The target was flavodoxin from Gammaproteobacteria.

Target sequence: MSEDIGLFYGSTTGMTEDVAFEIERIAREKHGINLTPINIIDLDDPNDMFLYRKIIIGIPTWNYGEYQDDWELIVDKIAAADLRGTTIALFGLGDQIGYPEYYLDAMGMLGAQFAVQGARFIGAWKKDDSYHFEQSKALTENDYFIGLALDEDGQPEKTTPRLEQWLAQILPEFQKITA

Starting binder sequence: DLKKFLKGLPPGDKKEAKKEFREEFKEFFDEDGIPFDENAELTFDFLFNFFFKDLLDERARRRRRRRR

This is the structural model for those sequences.
């Protein structure tokens, strides 16, 4: 099992990819941690993500609460993996104004699948007053998202500050985990 | 299976259903020797909220059909 942190994402228009590379930059520049963003389409076997015990995973929500296309093709292929002992930090992109009833539903659905497979989550993100959506499958009962909540369509200027705060939270937490 | 366990819970009392689901979720971790820590609590709260809403919506749809 690798002690490194894996960074995987699926992206259609490139917005999630841009966020993944911003994560790489912040981790390197502010935390001295080298991450390699890997698009899931570049994986020969998508279960290779789970060679890592510490994983950052990014997914945008499409249409009316659907998986991004590349994620949709692989979710069944990775559903049999045993994720006990694996720690995951999720980030999600969605358009909370254009699709307010479905904000980050893909992150919620993927998170629920990983939870059933035994994964642990870090990087829960508080829903504060800066968000303006109606419903999300990514929420817990305590007004936290299961992962980082981003909106490149309506709030692109908030992405980098949110990433900086989130990485300052999750990167030390990953380092405390011993295999 | 946690989904199957939720379908067997009595209708109506979310707090009681959550308590019983927590005990089952803890046993899942205990069987594998995995400690039930604060991150497991977060995962439990998320998973319960995700599946319990779906169960309630299904029961509400069945009650509406019976009114015809």
């Amino acid at each position: 099992m690798s002690e490194d942190i894996g960074l995987f994402y699926g992206s259609t228009t490139g917005m999630t990819e841009d966020v993944a590379f911003e994560i790489e930059r912040i981790a390197r520049e502010k935390h001295g941690i080298n991450l390699t963003p890997i698009n899931i389409i570049d994986l020969d076997d998508p279960n290779d993500m789970f060679l890592y015990r510490k994983i950052i995973i990014g997914i945008p929500t499409w249409n009316y609460g659907e998986y991004q296309d590349d994620w949709e093709l692989i979710v069944d292929k990775i559903a049999a993996a045993d994720l006990r002992g694996t720690t995951i930090a999720l980030f999600g992109l969605g358009d909370q104004i254009g699709y307010p009833e479905y904000y980050l539903d893909a992150m919620g659905m993927l998170g629920a699948q990983f939870a059933v497979q035994g994964a642990r989550f870090i990087g829960a993100w508080k829903k504060d007053d800066s968000y303006h959506f109606e419903q999300s499958k990514a929420l817990t009962e305590n007004d936290y998202f299961i992962g980082l909540a981003l909106d490149e369509d309506g709030q692109p200027e908030k992405t980098t500050p949110r990433l900086e705060q989130w990485l300052a939270q999750i990167l030390p937490e990953f380092q405390k985990i011993t295999a | 299976d946690l989904k199957k366990f939720l379908k067997g819970l009595p209708p109506g009392d979310k707090k009681e259903a959550k308590k019983e689901f927590r005990e089952e979720f803890k046993e899942f971790f205990d069987e594998d020797g995995i400690p039930f820590d604060e991150n497991a609590e977060l995962t439990f709260d998320f998973l319960f909220n995700f599946f319990f809403k779906d169960l309630l919506d299904e029961r509400a749809r069945r009650r509406r059909r019976r009114r015809r």

All structures and binding outcomes described here are in silico predictions, not measurements.

In trial 1, F46W/L47I/F50M was read as a probable loss in predicted affinity. All three positions lay on the binder's third helix, where Phe46, Leu47 and Phe50 had covered a target patch that included Gly108, Ala112 and Ala115. The variant could not be placed reliably on the target. Such small residues may demand a close fit from the side chains above them, but no single substitution could be blamed, and the starting design remained the running best.

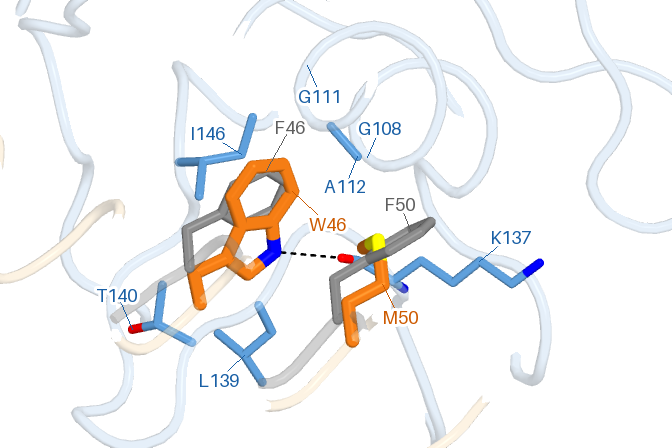
F46W and F50M near target Gly108, Gly111 and Ala112, with old side chains gray, new ones orange and target residues blue. The close-ups each come from a single predicted structure, whose polar contacts are dashed; the text follows the consensus of the predictions, so the two can differ.

Trial 2 evaluated F50Y for its effect on predicted binding, and the call was neutral. Tyr50 lay against target Gly108, Met109, Ala112 and Lys137, just as phenylalanine had. The ring apparently supplied the contact and the hydroxyl added little, so Phe50 stayed.

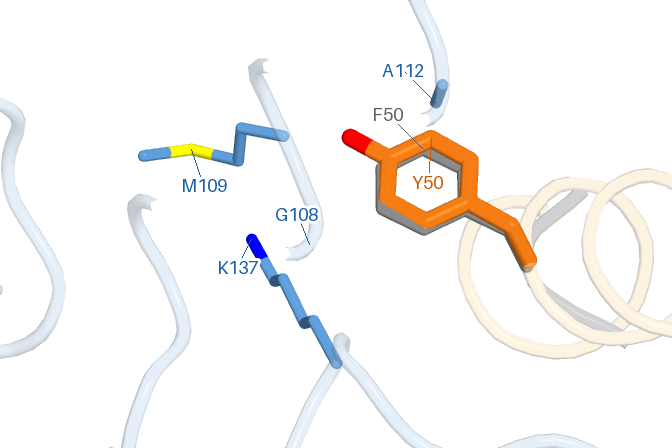
F50Y with target Gly108, Met109, Ala112 and Lys137.

Trial 3 examined L6A/I34L/D57R, which helped predicted binding. Position 6, in the binder's first helix, made no lasting contact before or after. In the loop, Ile34 had rested on target Arg84, whereas Leu34 only grazed Arg120, and Arg57 brought a like charge near target Lys137. Any benefit may have been indirect, since binder Phe28 reached target Gly118, and Phe29 and the Pro35 backbone engaged Arg120. The variant became the running best.

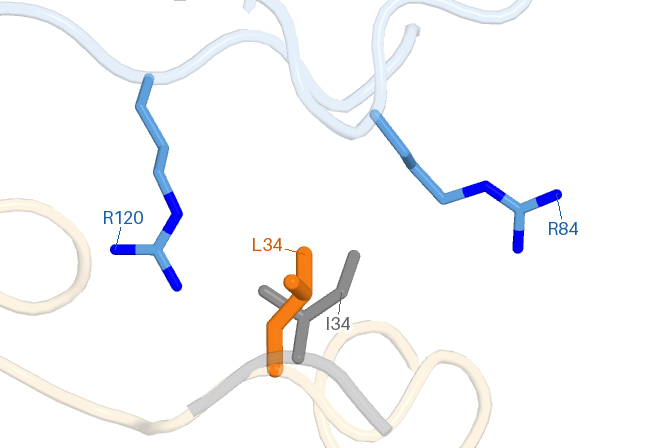
I34L with target Arg84 and Arg120.

In trial 4, K18R/D45E/N49R probably made no real difference to predicted affinity. In the binder's second helix, Arg18 gave up the salt bridge that lysine had made with target Glu141. In the third, Glu45 only brushed the target, as Asp45 had, while Arg49 kept asparagine's hydrogen bond to the target Leu139 backbone and added one to that of Ser136. Gains and losses may have cancelled, and the set was not retained.

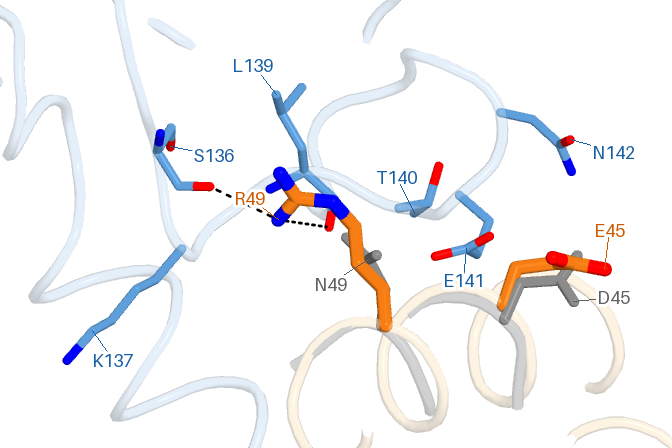
N49R and D45E beside target Ser136, Leu139, Glu141 and Asn142.

Trial 5 assessed L42I/D45E/N49R, and the prediction was unfavorable. Binder Leu42 had touched both Ala124 and Ile146 of the target, but the β-branched isoleucine reached only Ala124. Arg49 again bonded to the target backbone, while Glu45 sat near the like-charged target Glu141, which lost its salt bridge to binder Lys18. Poorer hydrophobic packing plausibly contributed, and the running best was unchanged.

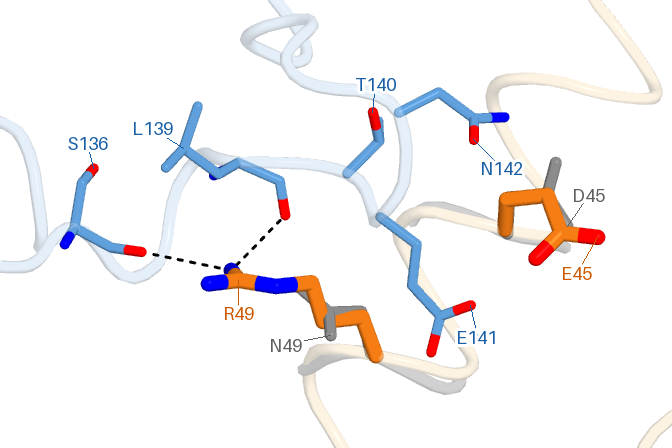
N49R and D45E with target Ser136, Leu139, Thr140 and Glu141.

Binding was modelled in trial 6 for F29Y/D32N/D45E, which improved it. In the binder's second helix, Tyr29 lost phenylalanine's contact with target Arg120, and Asn32 exchanged a salt bridge to target Arg84 for a backbone hydrogen bond. The longer Glu45 settled against target Thr140, though still near Glu141, and binder Asn39 gained a hydrogen bond to the target Phe121 backbone. These mixed changes did not single out a cause, and all three substitutions were carried forward.

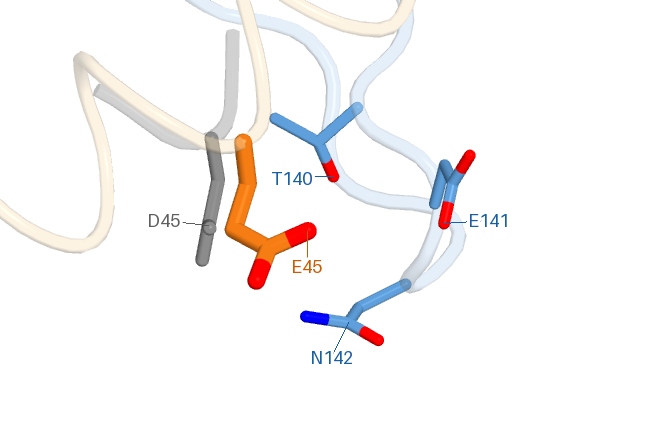
D45E with target Thr140, Glu141 and Asn142.

In trial 7, K18R alone gave a probable gain in computed affinity. Arg18 preserved the salt bridge to target Glu141 and also lay against that residue, although binder Lys14 lost its own bridge. Binder Glu45 now formed a backbone-to-backbone hydrogen bond with Glu141 and another hydrogen bond with target Asn142. The broad guanidinium group may have organized this acidic corner, an effect not seen alongside Arg49 in trial 4. This became the running best.

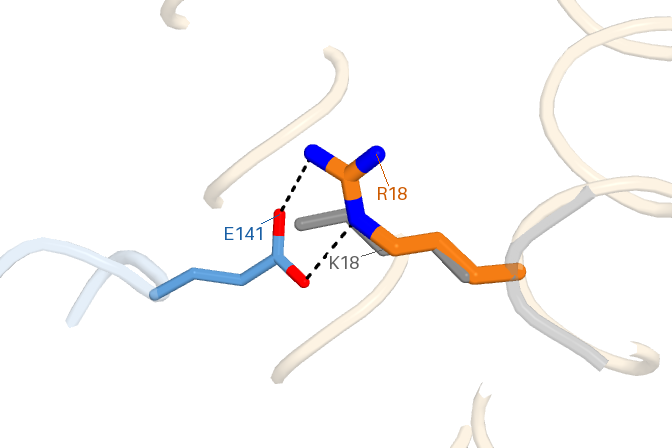
K18R with target Glu141.

Trial 8 evaluated R22Y/F28H/N49R, and the computed result was strongly unfavorable. Position 22, in the binder's second helix, stayed clear of the target, while nearby His28 lost phenylalanine's light contact with target Ala115 and Val116. Arg49 added a bond to the target Ser136 backbone, but the binder shifted, and its Glu45 lost the backbone bond to Glu141. A polar ring may have suited the hydrophobic edge poorly, though this was not tested alone. The set was discarded.

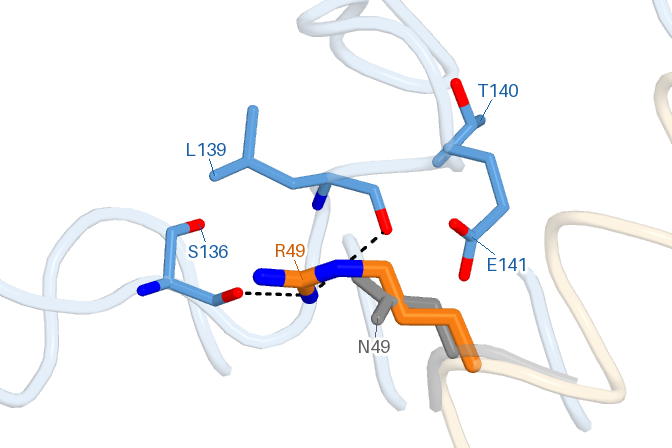
N49R with target Ser136, Leu139, Thr140 and Glu141.

Trial 9 examined N49R by itself, which greatly hurt predicted binding. The hydrogen bond from binder position 49 moved from the backbone of target Leu139 to that of Ser136. Binder Arg18 lost target Glu141, which paired with Lys14 instead, and Glu45 lost its bond to target Asn142. The larger cation seemed to disturb this network without adequate compensation in this background, so Asn49 stayed.

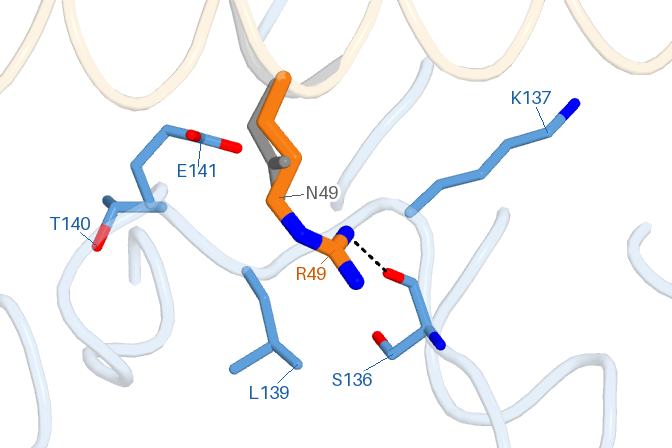
N49R beside target Ser136, Lys137, Leu139 and Glu141.

In trial 10, E27R/N39H/N49R was read as a probable gain in predicted affinity. Arg49 behaved as in trial 9, with the same losses at binder Arg18 and Glu45, so the reversal pointed to the other two substitutions. Position 27, in the second helix, had no stable target contact with either residue. His39, early in the third helix, kept asparagine's bond to the target Phe121 backbone and added one to Arg120. That made it the likelier contributor, although an effect of the charge reversal at 27 could not be excluded. All three entered the running best.

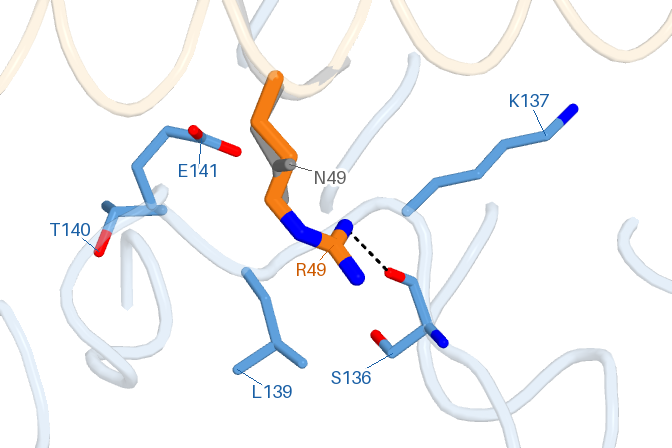
N49R with target Ser136, Leu139, Thr140 and Glu141.

Trial 11 assessed R18K/F28L/R49K, and the prediction was markedly unfavorable. Binder Lys18 and Leu28 lost their predecessors' faint contacts with target Glu141 and Val116, respectively. Lys49 bonded to the backbone of target Leu139 instead of Ser136, and binder Glu45 came away from Glu141. Conserving charge and hydrophobicity was apparently insufficient, and none of the substitutions was kept.

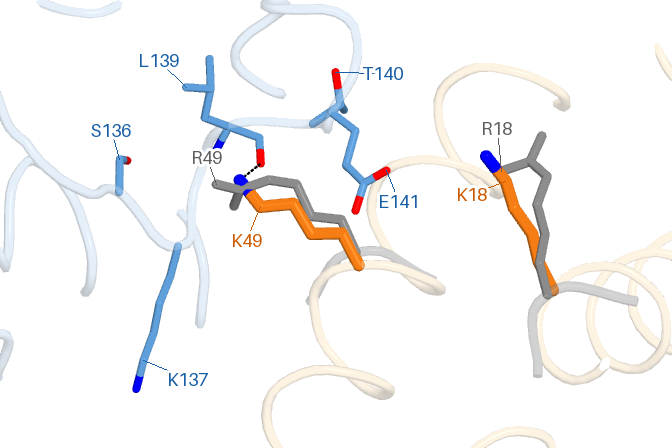
R49K and R18K near target Ser136, Leu139 and Glu141.

Binding was modelled in trial 12 for K53Q, which neither helped nor hurt it. Neither side chain at this position in the binder's third helix held a contact with the target, consistent with the charge mattering little. Binder His39 lost its bond to the target Phe121 backbone at no evident cost. Lys53 was retained.

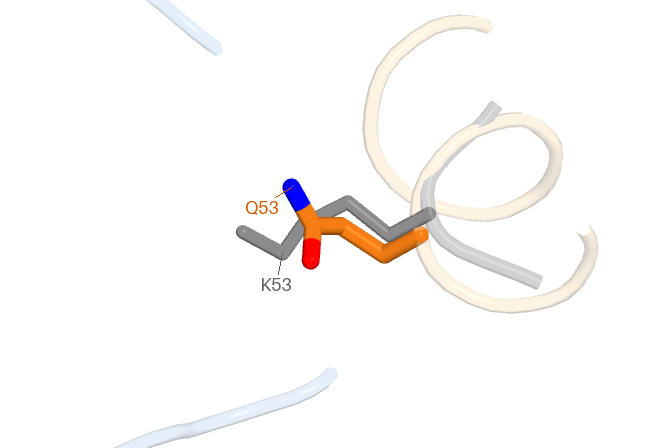
K53Q, with no target residue close enough to be drawn.

In trial 13, D1G/F28H/L55R gave a probable large loss in predicted affinity. The binder's N-terminal residue and position 55, in its third helix, remained off the interface, and His28 grazed target Val116 as phenylalanine had. The contacts did not explain the loss. Replacing hydrophobic Phe28 and Leu55 might have unsettled the binder's own packing. The running best stood.

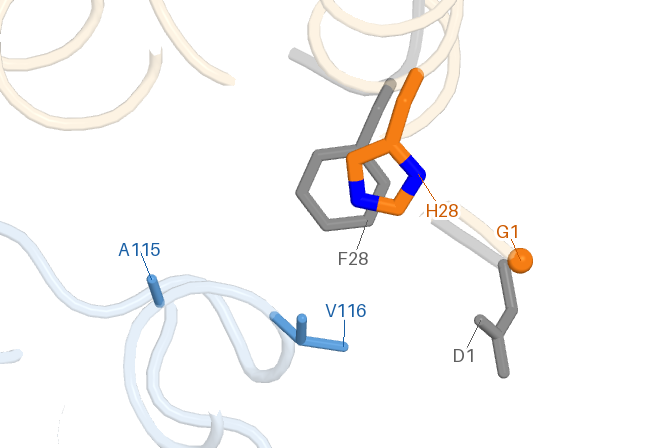
F28H and D1G, with target Ala115 and Val116.

Trial 14 evaluated R18M/L34A/R57H, and the computed call was unfavorable. Binder Met18 skimmed target Glu141 as arginine had, and His57 removed the like-charge approach to target Lys137. In the loop, however, Leu34 had come to rest on target Arg84, and the shorter alanine lost that contact. Binder His39 also left target Arg120 for Ile122 and Glu173, and Leu42 lost target Ile146. These losses may have outweighed any electrostatic relief, and the set was dropped.

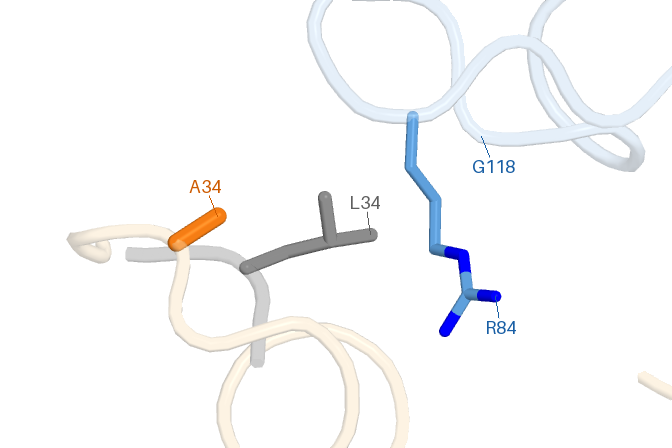
L34A with target Arg84 and Gly118.

Trial 15 examined L34A/T43D/R49L, which severely hurt predicted binding. No dependable binding mode emerged. Binder Thr43, in the third helix, had lightly touched target Ala115 and Phe121, a nonpolar setting likely to disfavor a carboxylate. Leucine could not make Arg49's side-chain hydrogen bond, and the loop was again stripped of Leu34. Any of these could have contributed, and none was carried forward.

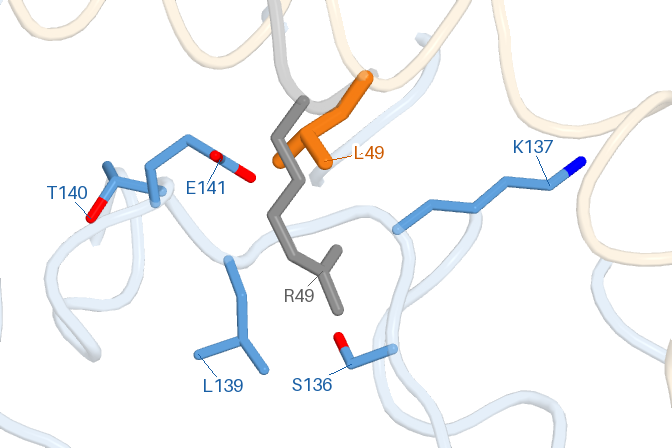
R49L laid onto the earlier design's pose, beside target Ser136, Leu139 and Glu141.

In trial 16, Y29F/T43W/R49K was read as a probable large loss in computed affinity. This variant could not be positioned reliably either. Binder Tyr29 had only brushed target Ala119, and Arg49 had bonded to the target Ser136 backbone. Tryptophan may have been too bulky for the space Thr43 occupied beside target Ala115 and Phe121, although R49K had also featured in an earlier loss. The running best was unchanged.

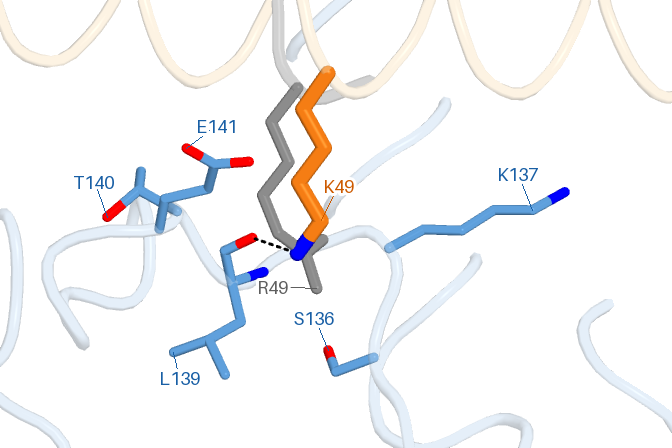
R49K with target Ser136, Leu139, Thr140 and Glu141.

The best design overall was that of trial 10, which carried L6A/K18R/E27R/F29Y/D32N/I34L/N39H/D45E/N49R/D57R. It was predicted to bind far better than the starting design, and its interface was modelled with confidence.

Final binder sequence: DLKKFAKGLPPGDKKEARKEFREEFKRFYDENGLPFDEHAELTFEFLFRFFFKDLLRERARRRRRRRR

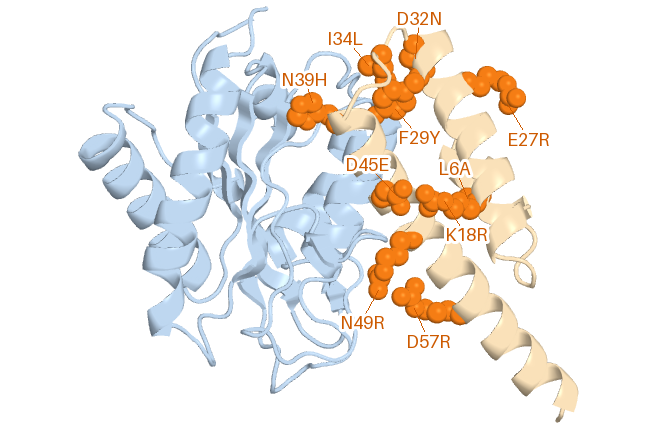
The whole final complex, with the target pale blue, the binder pale orange and side chains that differ from the start shown as orange spheres.

Overall, the predictions favored a hydrophobic face on the binder's third helix. Phe46, Leu47, Phe50 and Phe51 covered the target helix from Gly108 to Val116, and Leu42 met target Phe121, Ala124 and Ile146. Tyrosine was tolerated at position 50, whereas reshaping positions 46, 47 and 50 together was disfavored.

Around this core, the predictions favored polar partners. Binder His39 bonded to target Arg120, while Asn32 and Leu34 lay against Arg84. The target loop from Ser136 to Asn142 was served by binder Glu45, a hydrogen-bond donor at position 49, and a cation at 14 or 18 paired with Glu141. Arginine at 49 was favored only together with His39 and Arg27.

The changes to avoid, on these predictions, were N49R alone and, less certainly because they were tried only in combinations, replacing binder Phe28, shortening Leu34, placing isoleucine at 42, introducing charge or bulk at 43, and exchanging Arg49 for lysine or leucine.